# Substitutions in a minibinder against a DUF6457 domain-containing protein

The binder covers a largely helical surface near the N-terminal end of the target sequence, where small nonpolar side chains lie among charged ones. The target is a DUF6457 domain-containing protein from Dermacoccaceae, possibly a single domain of it, and the binder is a helical minibinder of 87 residues. All structures and binding outcomes described here are computed predictions rather than measurements.

Target sequence: MTDDKPAEPTRKEQQAWLRAVCVEIGVDPDLLDAGLVLDVTKEVAHRFVRPMAPVSSYALGIAVGLAAASGGPVDQKAIADKIVGTLPPASD

Starting binder: SPSPAEQAEIERRMRPWLSAKQLALAREIAAFLRQGRLADLEEAVRRNRGLVTRSFVRGATVYLELMDLSSREVMAAHAIMKKYQVN

Computed backbone of the complex, before any changes:
């Protein structure tokens, strides 16, 4: 009955793992704004439906990646705001 | 950068993922990265390529992130480790 897995990861370990994932798949980890992604998923889950939170975050990632490949600065917040702007109002 | 106490805790938590020899290599890689000594880093990886498994490359990359190295530094080290990966 012994669990040999490490204790639950700290916030710093979670961030380090996520950044290492980026490196593994060839993404500059500084391009991934995890806080922004979490903000979008929270809005989608609360104002629409939970299964669409990961899907909309994936759409955000595609849009950010395409913009970054075009060169110049990428306004990720503006892209995220477009996604959130499609949601019904939260104050039902 | 982590303090010596913070580094010791990081290394303790990494032990399920990296053997003692692998952790020593990851530590050496981190030291060379901080000094900008990429040629010495590559030699250390080449010299120890028997340790450079797929799981090592993954675990060492997490270790380097925990040691607060920059994205540029970690990506450079990762490319070198992948060059010599044996499994």
């Amino acid at each position: 009955m012994t669990d040999d897995k490490p204790a639950e990861p700290t916030r710093k370990e979670q961030q380090a793992w996520l950044r290492a994932v980026c490196v593994e798949i060839g993404v500059d980890p500084d391009l991934l704004d995890a806080g922004l992604v979490l903000d979008v998923t929270k809005e989608v889950a609360h104002r629409f439906v939970r299964p669409m939170a990961p899907v909309s975050s994936y759409a955000l990632g595609i849009a950010v990646g395409l913009a970054a490949a075009s060169g110049g600065p990428v306004d990720q917040k503006a892209i995220a705001d477009k996604i959130v702007g499609t949601l019904p109002p939260a104050s039902d | 950068s982590p303090s010596p106490a913070e580094q010791a805790e990081i290394e303790r938590r990494m032990r399920p993922w990296l053997s003692a020899k692998q952790l020593a290599l990851a530590r050496e890689i981190a030291a060379f990265l901080r000094q900008g000594r990429l040629a010495d880093l590559e030699e250390a990886v080449r010299r120890n390529r028997g340790l450079v498994t797929r799981s090592f490359v993954r675990g060492a990359t997490v270790y380097l992130e925990l040691m607060d190295l920059s994205s540029r530094e970690v990506m450079a080290a990762h490319a070198i480790m992948k060059k010599y990966q044996v499994n």

In the starting model, binder helix 4 sets T61 against target A20 and V23, E65 against target A16 and R19, and L66 against target K12, E13 and A16. Binder helix 5 contributes S71, M75 and H78 around target V23 and P29, while binder R13, on helix 1, forms a salt bridge with target E13. Each mutant is made from and compared with the reference, the best design up to that point. Substitutions always refer to the binder.

## Helix 4 and its surroundings

It would seem that E65F with D68E leaves predicted affinity for the target far higher. Binder F65 gives up the glutamate's salt bridge with target R19, but still lies against A16 and R19 and also reaches target A20, V23 and P29. In the adjoining loop, binder E68 only grazes target K12, with which D68 forms a salt bridge. Elsewhere, binder S71 gains a hydrogen bond to target R19, while binder L66 and H78 lose theirs to target K12 and E24. Burial of nonpolar surface under the ring plausibly outweighs the polar losses, although neither substitution is tested alone. This mutant becomes the reference.

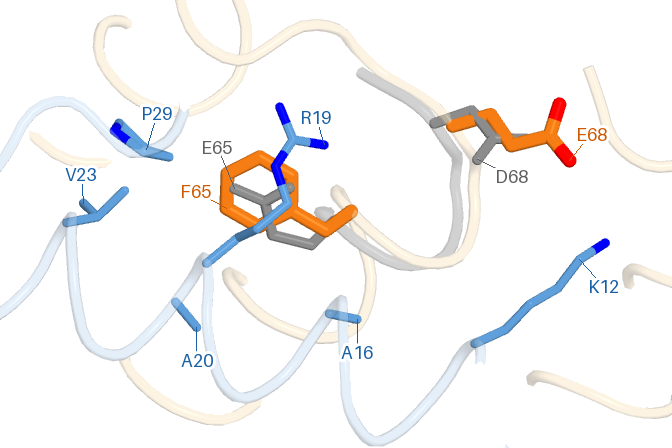
E65F and D68E beside target K12, A16, R19, A20, V23 and P29, with old side chains in gray, new ones in orange and target residues in blue. Only one of the repeated predictions is pictured each time, with dashes for its possible hydrogen bonds; the text goes by what most predictions agree on, which may be fewer bonds.

Against the reference, the L66F mutant loses on predicted affinity. The phenylalanine meets the same target residues as the leucine, K12, E13 and A16, and adds a backbone hydrogen bond to K12. Contacts also appear elsewhere, so the pattern does not explain the loss, though the ring may fit this site less comfortably. L66 is retained.

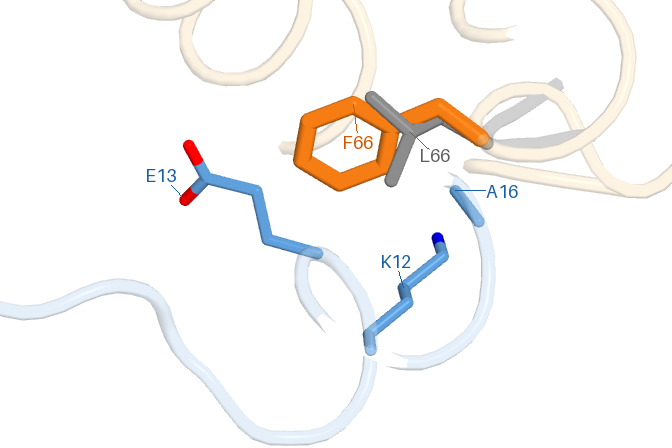
L66F beside target K12, E13 and A16.

Modelling of E42D against the target places it about level with the reference. Shortening this acidic side chain on binder helix 3 preserves its charge, and neither version keeps up any contact with the target. The substitution is not carried forward.

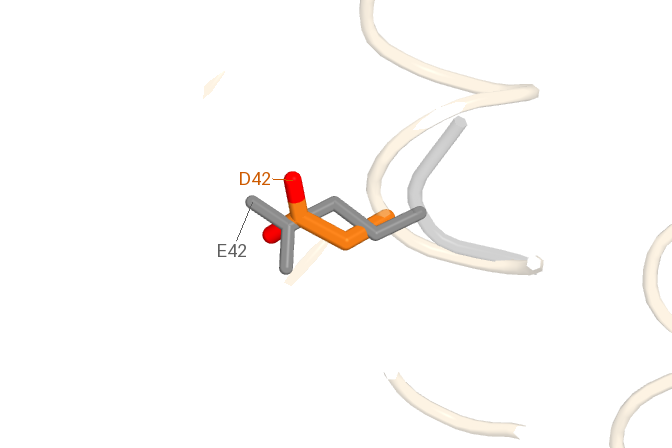
E42D, with no target residue close enough to be drawn.

R58F may render the binder more potent than the reference at binding the target, according to the prediction. The arginine on helix 4 has no lasting partner on the target, whereas the phenylalanine rests against target W17, A20 and V21. The ring probably helps by covering a hydrophobic patch that offers little to a charged side chain. R58F joins the reference.

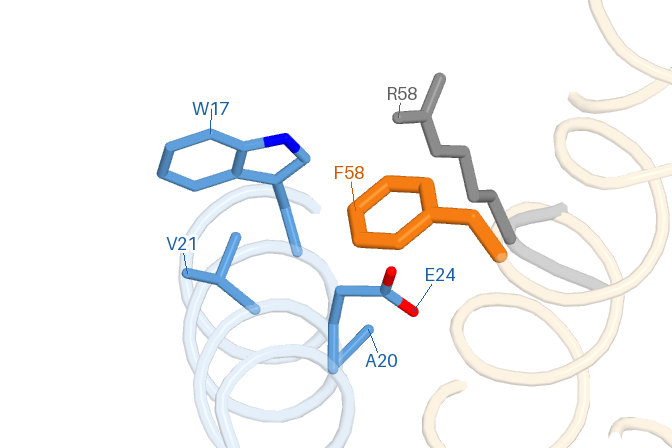
R58F beside target W17, A20, V21 and E24.

F58K with M75A appears to leave predicted affinity lower. Binder K58 loses the ring's hold on target W17, A20 and V21, and binder A75 on helix 5 no longer reaches target V23. Both substitutions remove nonpolar packing, so their shares cannot be separated, but lysine is as disengaged here as the original arginine. Neither is kept.

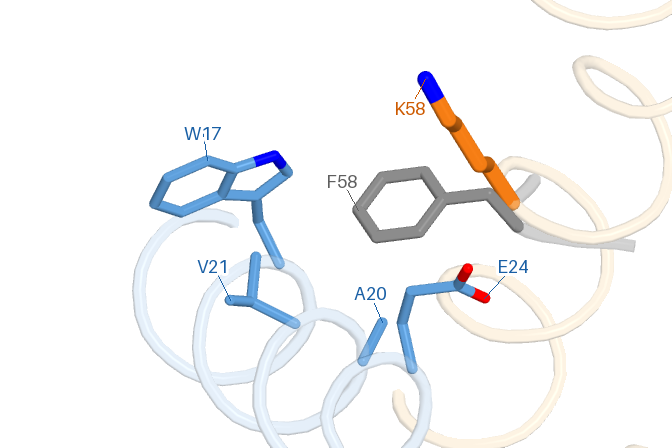
F58K beside target W17, A20, V21 and E24.

## The flanking helices and scaffold

The S71T mutant roughly ties with the reference on predicted affinity. Threonine keeps a hydroxyl on binder helix 5, and with it the hydrogen bonds to target R19 and D30, while adding packing against target P29 and D30. However, binder F65 loses target P29 and binder M75 loses target V23, which may cancel the gain. Serine stays.

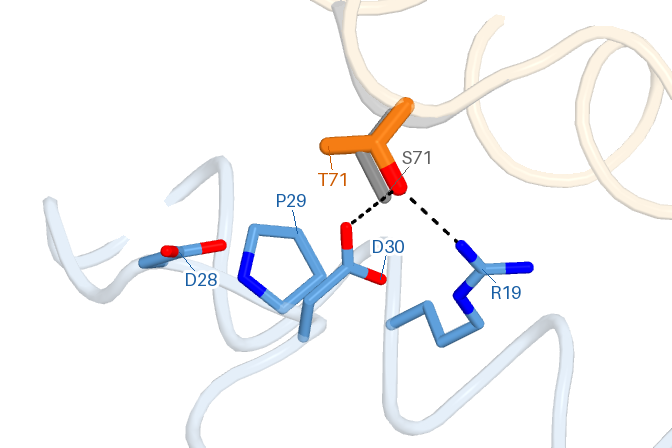
S71T beside target R19, D28, P29 and D30.

The computed ranking puts A31Q about level with the reference. Glutamine is longer and more polar than alanine, but neither engages the target from this position on binder helix 2. The reference is unchanged.

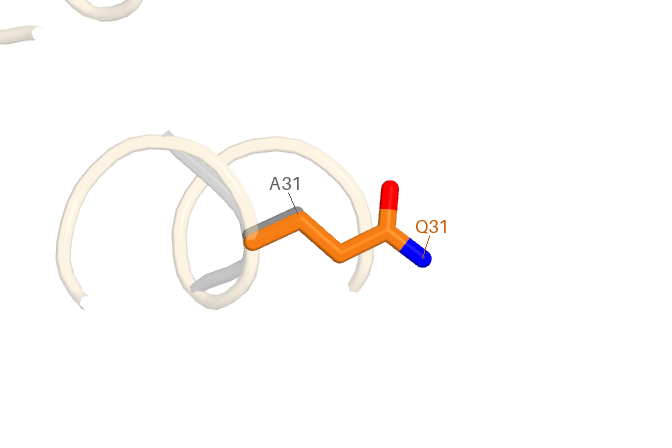
A31Q, with no target residue near enough to show.

R13P with L66I is predicted to render the binder far less potent at binding the target. In the reference, binder R13 forms a salt bridge with target E13 and a hydrogen bond to the backbone of target E8. Proline still touches E13 but makes neither bond, and it may also distort helix 1. Binder I66 keeps target A16 and gains a backbone hydrogen bond to target K12, yet loses its packing against E13. Both substitutions thus loosen the hold on the same glutamate, and both are discarded.

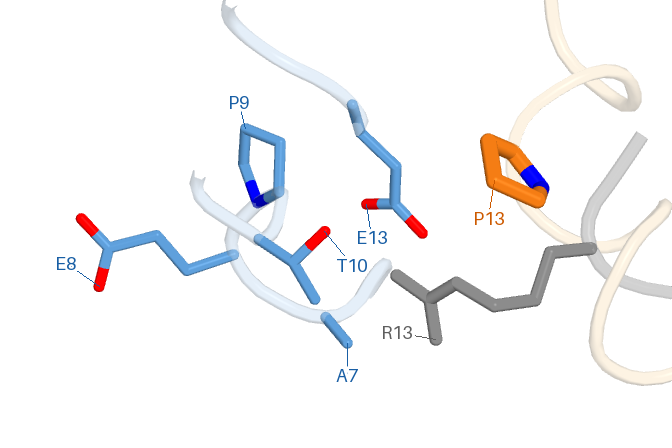
R13P beside target A7, E8, P9, T10 and E13.

It would seem that A39E leaves predicted affinity about where it was. The substitution adds a negative charge to binder helix 3, at a site where neither side chain has a persistent contact with the target. It is not adopted.

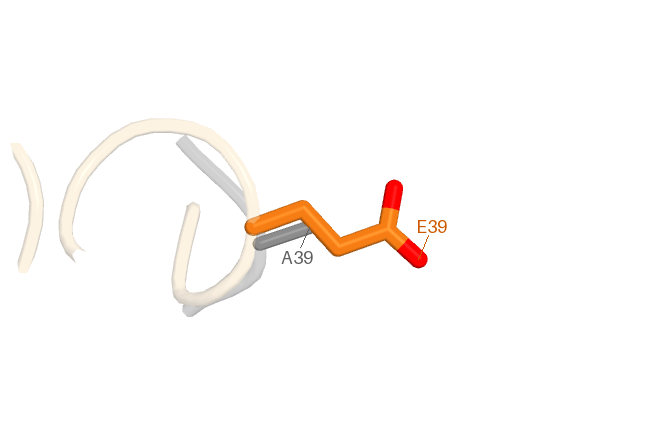
A39E, with no target residue within drawing range.

## Along the face of helix 4

Against the reference, the mutant carrying P16T and T61Y loses on predicted affinity. Binder position 16, on helix 1, has no stable target contact in either form. Binder Y61 keeps the threonine's contacts with target A20 and V23 and extends to E24, but binder V62 loses target A16 and binder M75 loses target V23. The bulky tyrosine may disturb neighboring packing, although an effect of removing the proline cannot be excluded. The reference stands.

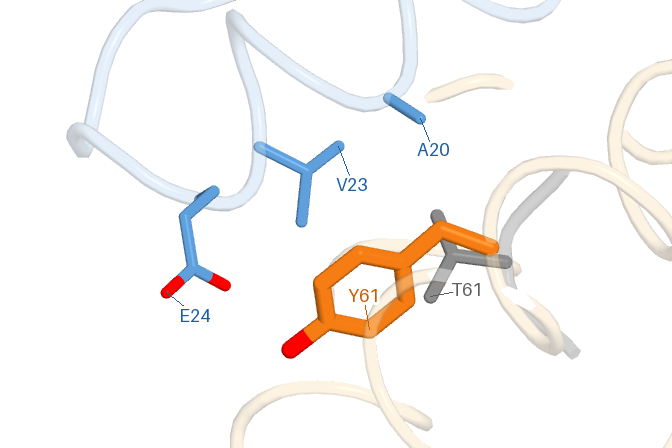
T61Y beside target A20, V23 and E24.

Modelling of K21E with G59W places the mutant above the reference. On helix 4, a glycine with no steady partner becomes a tryptophan that lies against target W17, and binder L66 regains its packing against target K12. Binder position 21, on helix 2, stays out of the interface with either charge. The added aromatic contact next to binder F58 is the likelier cause, though the pair is never separated. Both substitutions enter the reference.

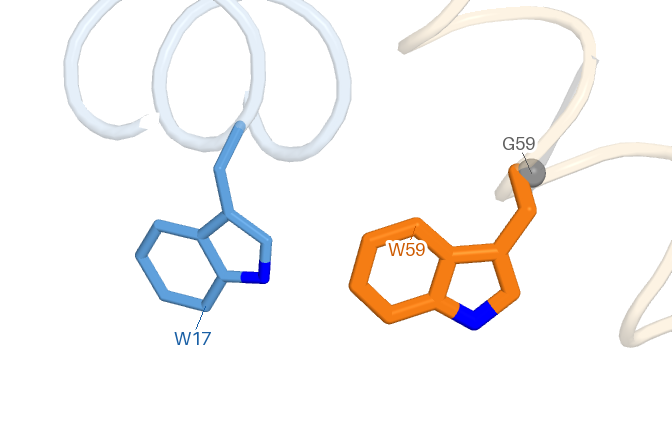
G59W beside target W17.

T61V with F65E may, by prediction, render the binder less potent than the reference. Binder V61 touches target V23 as well as A20. Binder E65 restores the salt bridge with target R19 but gives up target A20, V23 and P29, and binder M75 exchanges target V23 for D28. Despite the accompanying substitution, the result supports the inference that nonpolar coverage at position 65 is worth more than the charge pair. Neither substitution is kept.

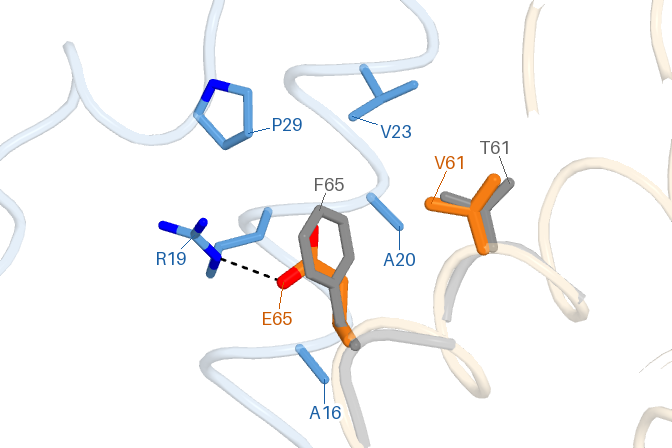
F65E and T61V beside target A16, R19, A20, V23 and P29.

F58P with F65K appears to leave predicted affinity far lower. The mutant cannot be placed reliably on the target, so its contacts are unknown. It lacks the rings that cover target W17, A20, V21, V23 and P29 in the reference. Proline may also disrupt binder helix 4, and lysine would bring a positive charge near target R19. The mutant is set aside.

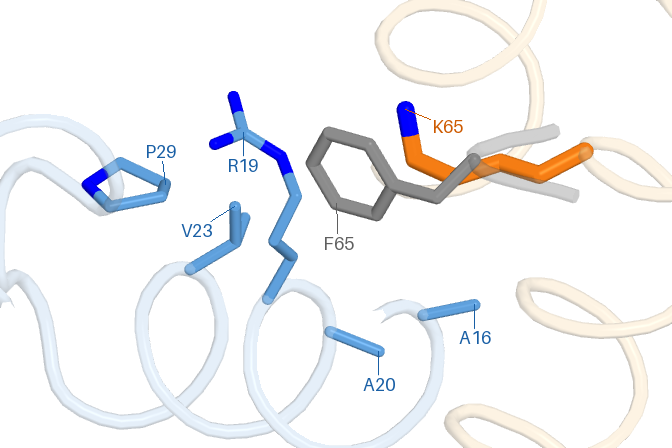
F65K with target A16, R19, A20, V23 and P29.

Against the reference, the S55K mutant essentially ties on predicted affinity. Although position 55 belongs to binder helix 4, neither serine nor the longer, charged lysine finds a lasting partner on the target. S55 remains.

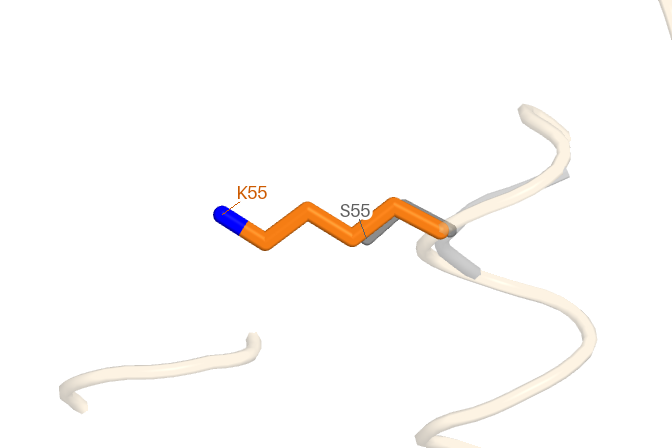
S55K, with no target residue close enough to appear.

The computed ranking places F65Y with L66I below the reference. Binder Y65 keeps target A16, R19 and V23 but loses A20 and P29, and binder M75 also loses target P29. Binder I66 still meets target E13 and A16, and trades packing against target K12 for a backbone hydrogen bond. The added hydroxyl may suit the nonpolar patch poorly, and β-branched isoleucine is less favorable in a helix than leucine. Either could account for the loss, and neither is retained.

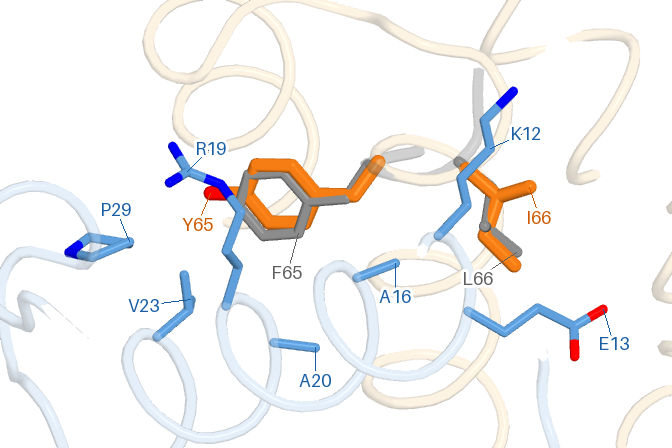
F65Y and L66I beside target K12, E13, A16, R19, A20, V23 and P29.

F58I with L66K is expected to render the binder far less potent than the reference. Binder I58 merely brushes target A20, where the phenylalanine covers W17, A20 and V21. Binder K66 loses target K12, keeps E13 and A16, and forms a salt bridge with E13, while another bridge appears between binder K82 and target E24. These charge pairs apparently fail to make up for the lost packing, and the reference is unchanged.

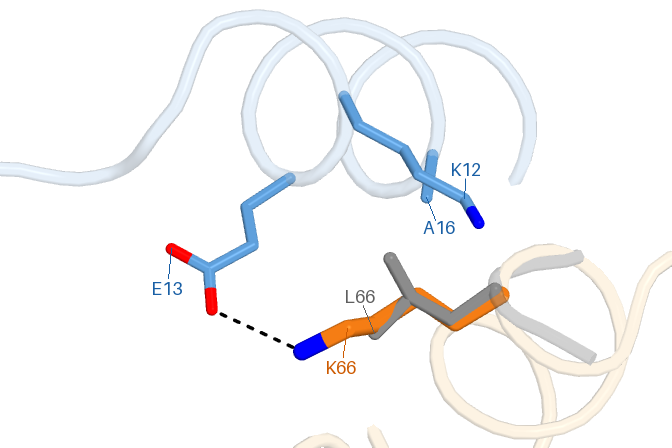
L66K beside target K12, E13 and A16.

## The assembled interface

The best design overall carries K21E, R58F, G59W, E65F and D68E. It ranks far above the starting binder in predicted binding, and its interface is modelled with confidence.

Final binder: SPSPAEQAEIERRMRPWLSAEQLALAREIAAFLRQGRLADLEEAVRRNRGLVTRSFVFWATVYLFLMELSSREVMAAHAIMKKYQVN

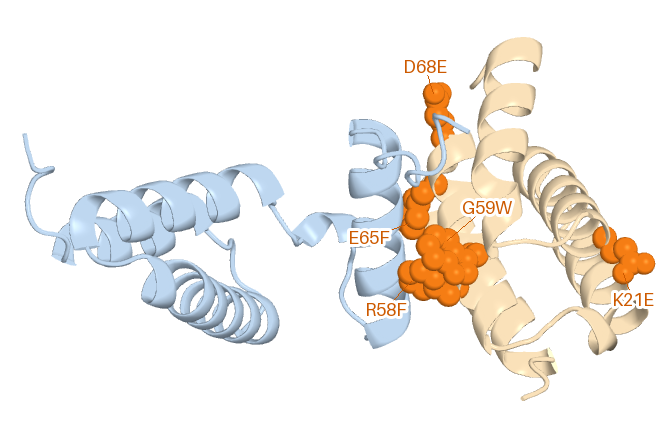
The whole final complex, with the target in pale blue, the binder in pale orange and side chains that differ from the start as orange spheres.

The predictions favor a binder that covers the nonpolar face formed by target A16, W17, A20, V21, V23 and P29. Binder helix 4 carries this interface, with phenylalanine at 58 and 65, tryptophan at 59, the compact T61 and V62 between them, and leucine at 66. The evidence is most direct for F58 over arginine and L66 over phenylalanine, whereas the preferences at 59, 61 and 65 are inferred from paired substitutions.

Around this core, the favored design keeps binder R13 to bond with target E13 and the backbone of target E8, and a small hydroxyl side chain at 71, serine or threonine, for target R19 and D30. Binder M75 and H78 complete the packing around target V23.

The predictions disfavor mutants that replace the rings at 58 or 65 with charged or smaller residues, even when salt bridges form in return. They also disfavor those that introduce proline at 13 or 58, tyrosine at 61 or 65, or phenylalanine, isoleucine or lysine at 66. The substitutions tested at binder positions 31, 39, 42 and 55, which lie outside the contact surface, make little predicted difference.